# Mutating a minibinder against a Thermus macro domain

The starting design is a 71-residue minibinder that lays two helices against a macro domain-containing protein from Thermus. All structures and binding changes here come from computation, not from experiment.

Target sequence: MRIAKGNFMASSSGLVLATGNGMVRKDGHLTMGAGAAKALAQAYPHLPRAFGRMAQSKPRMSGGWHLYGVLTLQVAPGLHAGLFQTKGDWRDRADLGIIRYSATTLAQYLERNPQEVHLAFPGVGLGGLEEEEVLEVLEPILGGLPVVLYKL

Starting design: MLTPEEIEKLANEYLEEVLEVYDFYSKRYSQKKAIKLAFSYAQTIMQADVNNPELEKLTRKKFLEKVKKRQ

Predicted complex (target, then binder):
Amino acid sequence: MRIAKGNFMASSSGLVLATGNGMVRKDGHLTMGAGAAKALAQAYPHLPRAFGRMAQSKPRMSGGWHLYGVLTLQVAPGLHAGLFQTKGDWRDRADLGIIRYSATTLAQYLERNPQEVHLAFPGVGLGGLEEEEVLEVLEPILGGLPVVLYKL
Amino acid sequence: MLTPEEIEKLANEYLEEVLEVYDFYSKRYSQKKAIKLAFSYAQTIMQADVNNPELEKLTRKKFLEKVKKRQ
């Protein structure tokens, strides 16, 4: 795992991950209305519907959101796009427990699907967490894996 | 656990969605690549929803038939 400056979506191969929430709308679309998630939805308009379907197959929590960890879909030859979950409700702050779960899900995914991951730095900025708090959670799980965290 | 009638109905519903995704990719890639990307999408959502091999097989068959007719 390493940190870089730049756009997490700049890669033409591997897996690009925006941060995501667990809220599925009444129309079945996963909420992808802001930030990195919105950028993915604008590039690939079928993602909110696909990710809503996949999230709904995952455990529903008492707050009315789904816990999925990581969702992925192939979006171009050699390129996957996805979400790394940082929160339940889109109005919430990021949650370190959810980030730990998502990091574990990502590590399991990479065992079966070796590829470089370009991940928008989870939980900082609007998420309200400090970079150091997030890194303390991520390092034990992702430290030896081909994950690049992107800061602007 | 799905009846043949339920599989047929679901396959037709998935077919509509998959053709929309195919149309997105067909504007950007060759027909062969667009088919592959659209059906990769279809497998992912069907496995998330129902995970039924007969549904996947029927949906794939219907999708390929529709794409050939659009040529």
């Amino acid at each position: 795992m390493r940190i870089a400056k730049g756009n997490f979506m700049a890669s033409s191969s591997g897996l690009v991950l925006a941060t995501g929430n667990g809220m599925v709308r009444k129309d079945g679309h996963l909420t992808m209305g802001a930030g990195a998630a919105k950028a993915l939805a604008q590039a690939y308009p079928h993602l909110p519907r696909a990710f809503g379907r996949m999230a709904q197959s995952k455990p529903r929590m008492s707050g009315g959101w789904h816990l999925y960890g990581v969702l992925t879909l192939q979006v171009a030859p050699g390129l996957h796009a996805g979400l790394f979950q940082t929160k339940g409700d889109w109005r919430d702050r990021a949650d370190l427990g959810i980030i730990r779960y998502s990091a574990t899900t990502l590590a399991q995914y990479l065992e079966r699907n070796p590829q470089e991951v370009h991940l928008a730095f989870p939980g900082v900025g609007l998420g309200g967490l400090e970079e150091e708090e997030v890194l303390e959670v991520l390092e034990p799980i992702l430290g030896g894996l081909p994950v690049v965290l992107y800061k602007l | 656990m799905l009846t043949p009638e339920e599989i047929e109905k679901l396959a037709n519903e998935y077919l509509e969605e998959v053709l929309e995704v195919y149309d997105f990719y067909s504007k950007r890639y060759s027909q062969k690549k667009a088919i592959k990307l659209a059906f990769s999408y279809a497998q992912t959502i069907m496995q998330a929803d129902v995970n039924n091999p007969e549904l996947e097989k029927l949906t794939r068959k219907k999708f390929l038939e529709k794409v050939k007719k659009r040529q």

The binder's first helix brings Val21, Phe24 and Tyr25 against the target's His46, while its Glu17 and Glu20 form salt bridges with the target's Arg49. The second helix, from Leu37 to Asp49, covers a target helix bearing Ala50, Arg53 and Met54 and a target strand running through Leu73 to Ala76. All mutations are in the binder, and each variant is made from the best design so far.

## 1. Tyr14Asp, Glu17Phe, Glu20Gln and Tyr41His

In the first helix, Tyr14 grazes the target's Arg53, Glu17 pairs with Arg49 and Arg53, and Glu20 pairs with Arg49. In the second, Tyr41 rests on the target's His46, Ala50 and Leu73.

Together, the mutations are a large loss for predicted binding. The variant has no reliable placement on the target. Removing salt bridges while shrinking a central aromatic probably costs too much, though the effects cannot be separated.

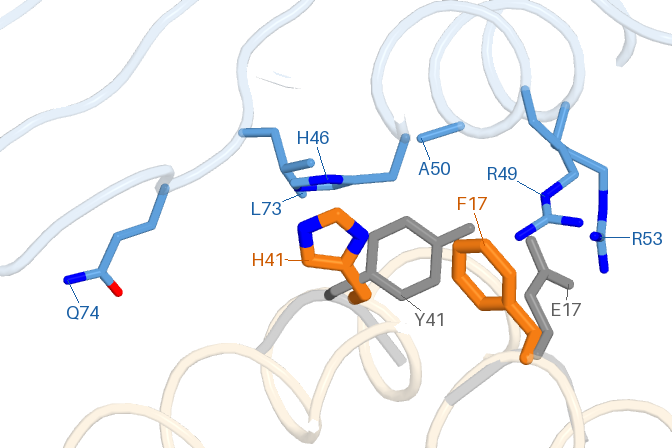
Tyr41His and Glu17Phe laid onto the earlier pose near target His46, Arg49, Arg53 and Leu73, with old side chains gray, new ones orange and target residues blue. The close-ups each come from a single predicted structure, whose polar contacts are dashed; the text counts only contacts that most of the models share.

## 2. Glu17Ile and Tyr41His

Glu17 supplies a negative charge to the target's Arg49 and Arg53, and Tyr41 covers its His46, Ala50 and Leu73.

This variant, set against the starting design, is predicted to be a far weaker binder. Again no dependable pose emerges. Isoleucine cannot form salt bridges, and histidine is smaller and more polar than tyrosine, so either could be responsible.

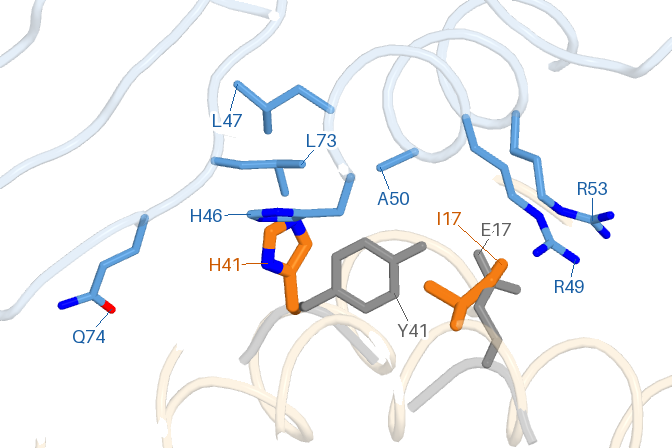
Tyr41His and Glu17Ile with target His46, Arg49, Ala50, Arg53 and Leu73.

## 3. Phe24Glu, Leu37Ala, Tyr41His and Ala48Ile

Phe24 lies against the target's Tyr44, Pro45 and His46, and Leu37 against its Gln74 and Ala76. Tyr41 sits on the target's His46, Ala50 and Leu73, and Ala48 meets Met54.

With these mutations in place, the binder is expected to hold the target much more loosely. Its position becomes uncertain, plausibly because so much nonpolar contact surface is trimmed or made polar at once.

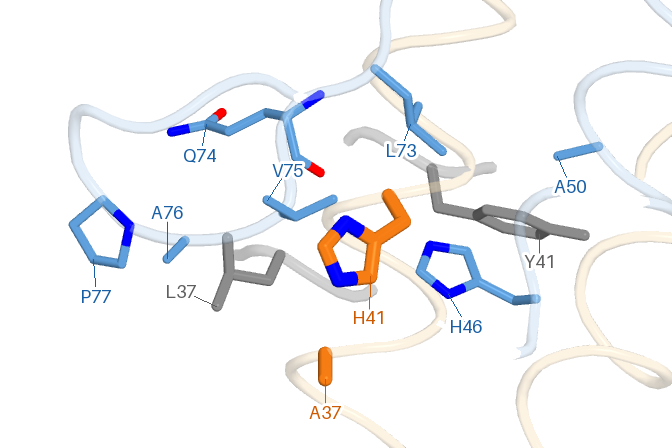
Tyr41His and Leu37Ala with target His46, Leu73, Gln74 and Ala76.

## 4. Asp49Val

Asp49, in the second helix, forms a salt bridge with the target's Arg53.

Asp49Val is a gain for predicted binding and is carried forward. Valine now leans on Arg53. Elsewhere, Leu37 reaches the target's Pro77, Ser40 hydrogen-bonds to Gln74, and the Ala48 backbone hydrogen-bonds to Ser57. Arginine has a nonpolar stem as well as a charged tip, and covering that stem may seat the helix better than the salt bridge does.

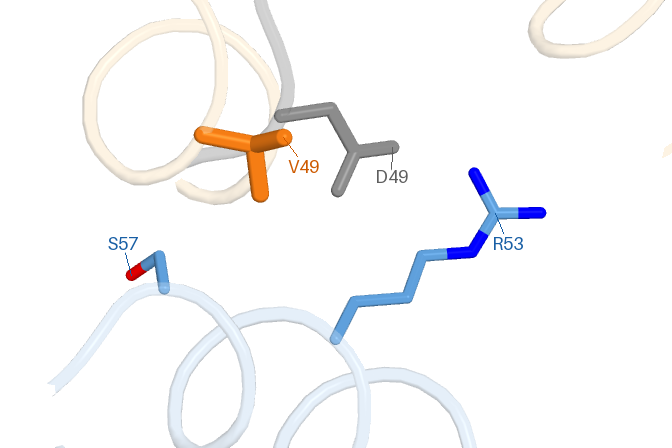
Asp49Val with target Arg53 and Ser57.

## 5. Tyr25Leu

Tyr25 packs against the target's His46 and Val75, and hydrogen-bonds to both His46 and the Val75 backbone.

The Tyr25Leu variant, compared with the best design so far, is a far weaker binder in the prediction. This mutation alone leaves the binder without a credible pose. Leucine is hydrophobic but lacks the ring and hydroxyl, which suggests that the site needs tyrosine's reach and hydrogen bonding.

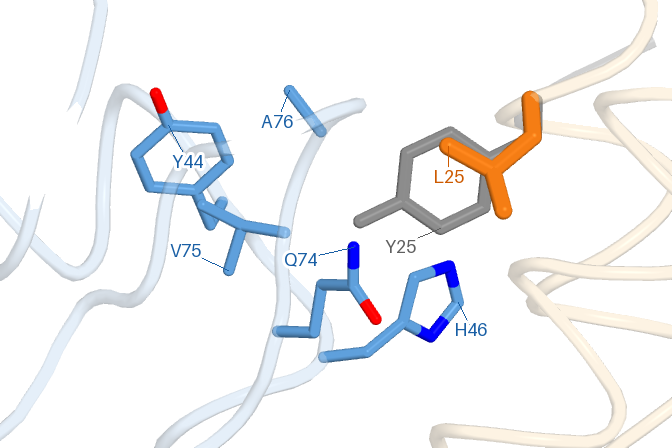
Tyr25Leu with target His46 and Val75.

## 6. Tyr29Phe

Tyr29, in the loop between the first and second helices, rests on the target's Pro77.

With Tyr29Phe, the binder is predicted to bind about as before, and the mutation is not kept. Phenylalanine makes the same contact. Aromatic rings stack well on proline, and this hydroxyl apparently adds little.

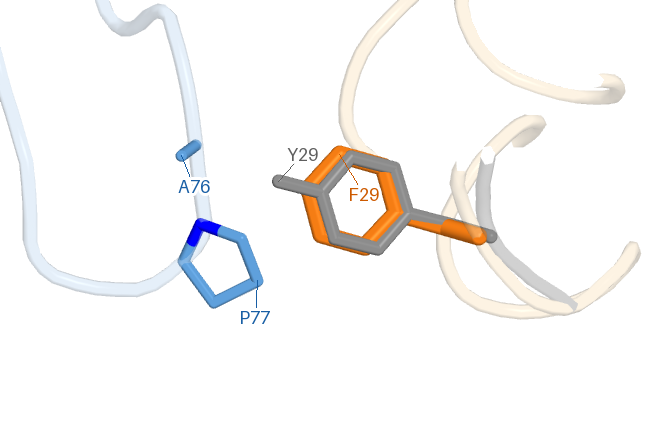
Tyr29Phe with target Ala76 and Pro77.

## 7. Ala48Leu

Ala48 touches the target's Met54, and its backbone hydrogen-bonds to the target's Ser57.

Ala48Leu is a large loss for computed binding. Leucine still meets Met54, but the Ser57 bond disappears. The contacts do not fully explain so large a drop; the longer side chain may keep the helix from settling close to the target.

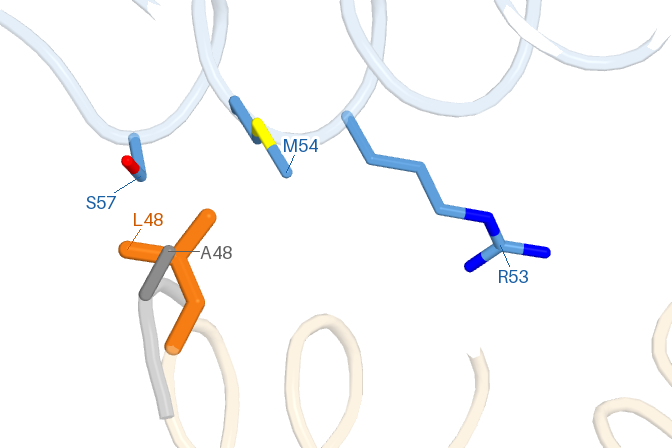
Ala48Leu with target Arg53, Met54 and Ser57.

## 8. Ile45Val

Ile45, in the second helix, lies against the target's Ala50 and Arg53.

The Ile45Val variant is predicted to be a stronger binder and becomes the best design so far. Valine keeps both contacts, and the binder's Glu17 now also packs against Arg53. Removing one carbon may let the helices fit more closely around that arginine.

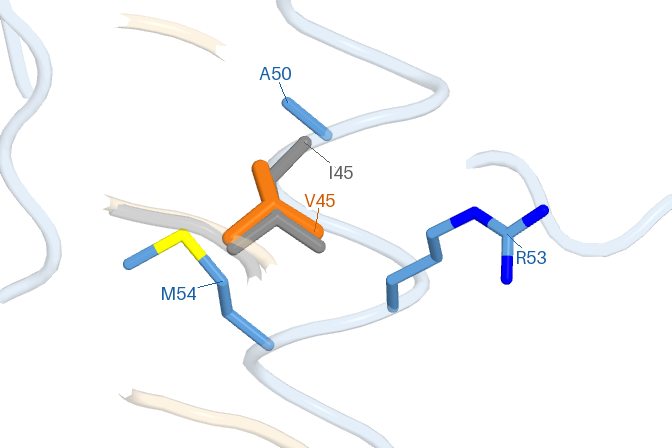
Ile45Val with target Ala50, Arg53 and Met54.

## 9. Lys32Glu

Lys32, early in the second helix, makes no lasting contact with the target.

With Lys32Glu, modelled binding stays about the same, so lysine is retained. Glutamate finds no partner either, and the charge reversal is probably too far from the target to matter.

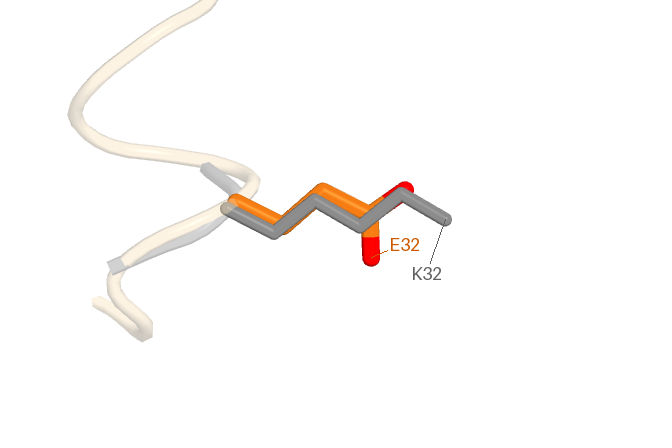
Lys32Glu, with no target residue close enough to be drawn.

## 10. Phe24Val, Tyr25Ile, Leu37Ala and Ala48Leu

Phe24 and Tyr25 both contact the target's His46, and Tyr25 also bonds to the Val75 backbone. Leu37 covers the target's Gln74, Ala76 and Pro77, while Ala48 meets Met54 and Ser57.

The combination is a large loss for predicted binding. No convincing pose remains. This fits the earlier variants, in which replacing Tyr25 and introducing Leu48 are each damaging alone.

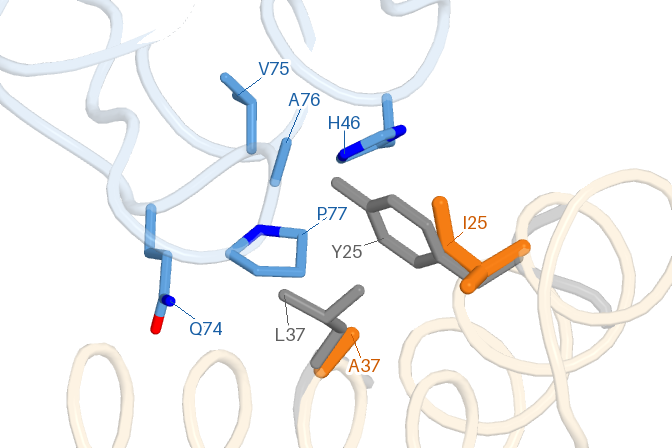
Tyr25Ile and Leu37Ala laid onto the earlier pose near target His46, Gln74, Val75 and Ala76.

## 11. Ala48Val and Val50Tyr

Ala48 contacts the target's Met54 and, through its backbone, Ser57. The binder's Val50 has no steady partner on the target.

This variant, set against the best design so far, is a stronger binder by prediction, and both mutations are carried forward. Val48 lies on Met54 without the Ser57 bond, so losing that bond is not decisive in itself. Tyr50 stays off the target. Valine may fill a space that leucine overfills, but an indirect effect of Tyr50 is also possible.

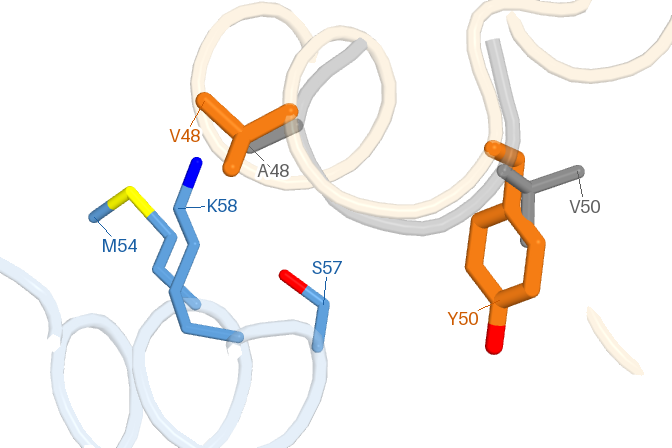
Ala48Val and Val50Tyr with target Met54, Ser57 and Lys58.

## 12. Val48Phe and Val49Gln

Val48 sits on the target's Met54, and Val49 on its Arg53 and Ser57.

With both replaced, the binder is expected to bind much more loosely. Yet Phe48 reaches the target's Lys58 and Leu71 as well as Met54, and Gln49 packs on Arg53 and hydrogen-bonds to its side chain and backbone. Added contacts need not mean a better fit. Crowding at position 48 would agree with the leucine result, though glutamine may also contribute.

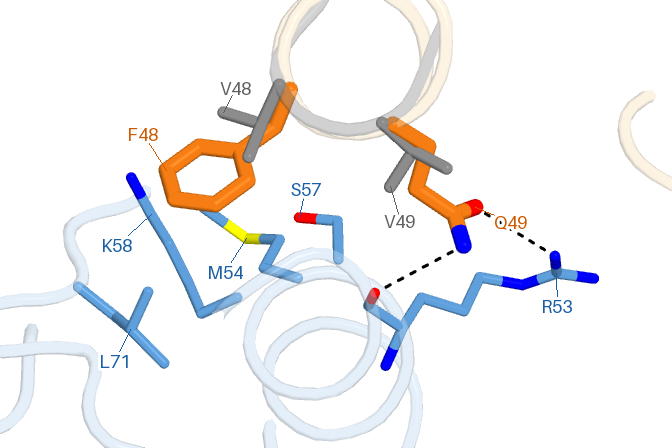
Val48Phe and Val49Gln with target Arg53, Met54, Ser57, Lys58 and Leu71.

## 13. Leu37Trp and Tyr41Phe

Leu37 lies over the target's Gln74, Ala76 and Pro77, and Tyr41 over its His46, Ala50 and Leu73.

The pair is a large loss for modelled binding. Both new rings keep those partners, Phe41 adds the target's Leu47, and Val45 reaches Leu73. However, Tyr29 leaves the target's Pro77, and Ser40 loses its hydrogen bond to Gln74. Bulky tryptophan may displace these neighbours, although the missing Tyr41 hydroxyl could matter too.

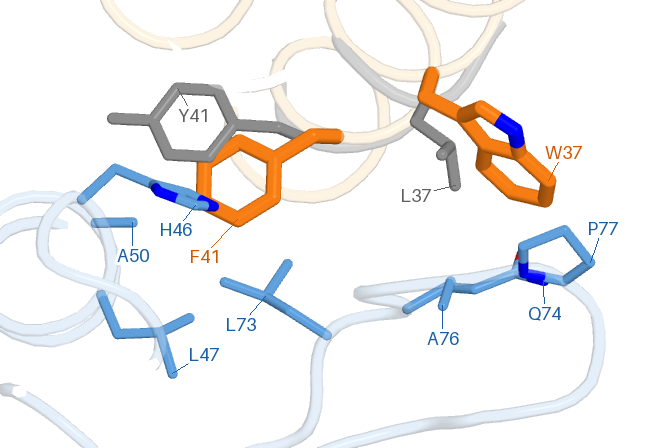
Tyr41Phe and Leu37Trp with target His46, Leu47, Leu73, Gln74 and Pro77.

## 14. Val21His, Leu37Ser, Tyr41Met and Val48Phe

Val21 and Tyr41 both press on the target's His46, with Tyr41 extending to Ala50 and Leu73. Leu37 covers the target's Gln74, Ala76 and Pro77, and Val48 touches Met54.

The variant is predicted to be a far weaker binder than the best design so far. It cannot be placed with confidence. Polar residues at nonpolar contacts, a lost ring and extra bulk at position 48 may all play a part.

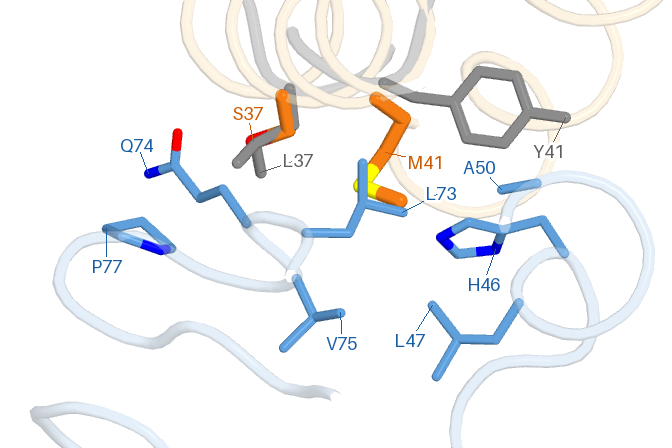
Tyr41Met and Leu37Ser laid onto the earlier pose near target His46, Leu73, Gln74 and Pro77.

## 15. Lys9Asp, Lys33Asp, Gln43Asp and Met46Ile

Lys9 is in the first helix, and Lys33, Gln43 and Met46 are in the second. None touches the target consistently.

With these mutations, the binder is predicted to bind more tightly, and all are kept. The new residues also stay off the target. Ser40 gains packing against the target's Gln74, while Glu20 loses its Arg49 salt bridge and Leu37 leaves Pro77. These shifts do not clearly explain the gain. A more negative binder may suit the arginines at this site, although Lys32Glu alone makes no appreciable difference.

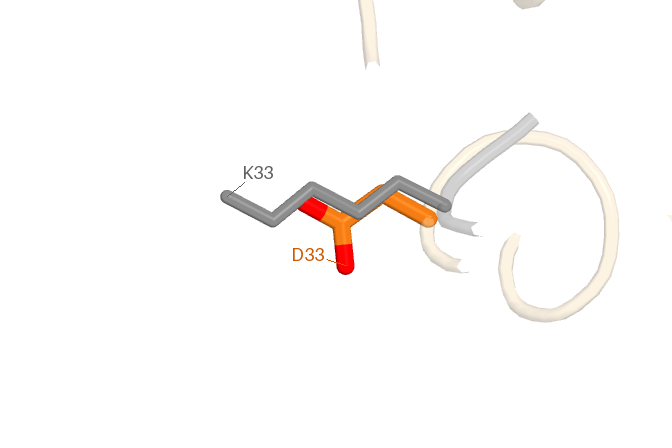
Lys33Asp, with no target residue close enough to be drawn.

## 16. Ala11Ser, Phe24Trp, Tyr25Ser and Val48Ala

Ala11 has no steady target contact. Phe24 rests on the target's Tyr44, Pro45 and His46, Tyr25 bonds to His46 and Val75, and Val48 meets Met54.

The set is a large loss for predicted binding. The binder moves to a different pose, with Trp24 on the target's Leu96, Ser25 hydrogen-bonded to Asp95, and Ala48 brushing Gln108. Ser11 makes no steady contact. Losing Tyr25 likely helps release the original site.

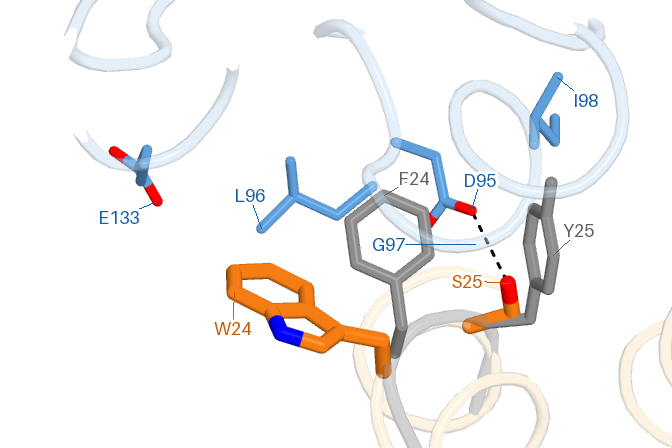
Phe24Trp and Tyr25Ser near target Asp95 and Leu96, with the earlier binder laid onto the variant's pose.

## The best design and what the target wants

The best design overall is variant 15, which carries Lys9Asp, Lys33Asp, Gln43Asp, Ile45Val, Met46Ile, Ala48Val, Asp49Val and Val50Tyr. It is predicted to bind far better than the starting design, with a confidently modelled interface.

Final design: MLTPEEIEDLANEYLEEVLEVYDFYSKRYSQKDAIKLAFSYADTVIQVVYNNPELEKLTRKKFLEKVKKRQ

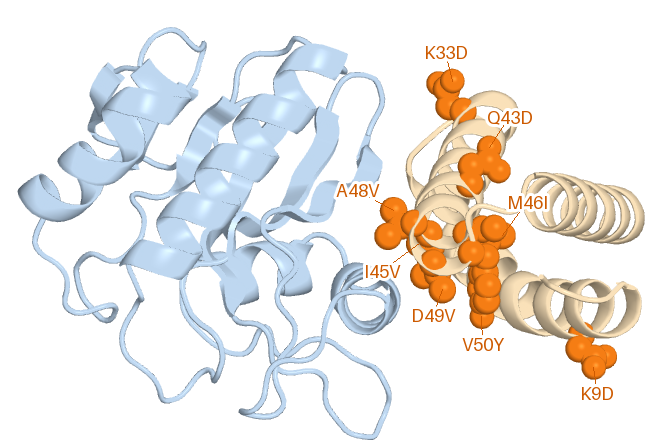
The whole final complex, with the target pale blue, the binder pale orange and side chains that differ from the start as orange spheres.

The predictions favor Val21, Phe24, Tyr25 and Tyr41 gathered around the target's His46. The evidence is clearest for Tyr25, whose ring and hydrogen bonds leucine cannot replace. Every variant that alters Tyr41 also fares much worse, but always alongside other mutations. Near the target's strand, the best design keeps Leu37 and a hydrogen-bonding Ser40, with Thr44 on Leu73. Tyrosine or phenylalanine serves at position 29, against the target's Pro77.

Along the target's Ala50, Arg53, Met54 and Ser57, the predictions favor compact nonpolar side chains: valine at binder positions 45 and 49 and, less certainly, 48. Charge pairing comes from the first helix, where Glu17 engages the target's Arg49 and Arg53, and Glu13 and Tyr14 also bond to Arg53. The changes to avoid, by these predictions, are replacing Tyr25, putting leucine or probably anything bulkier at position 48, and disturbing several central contacts at once.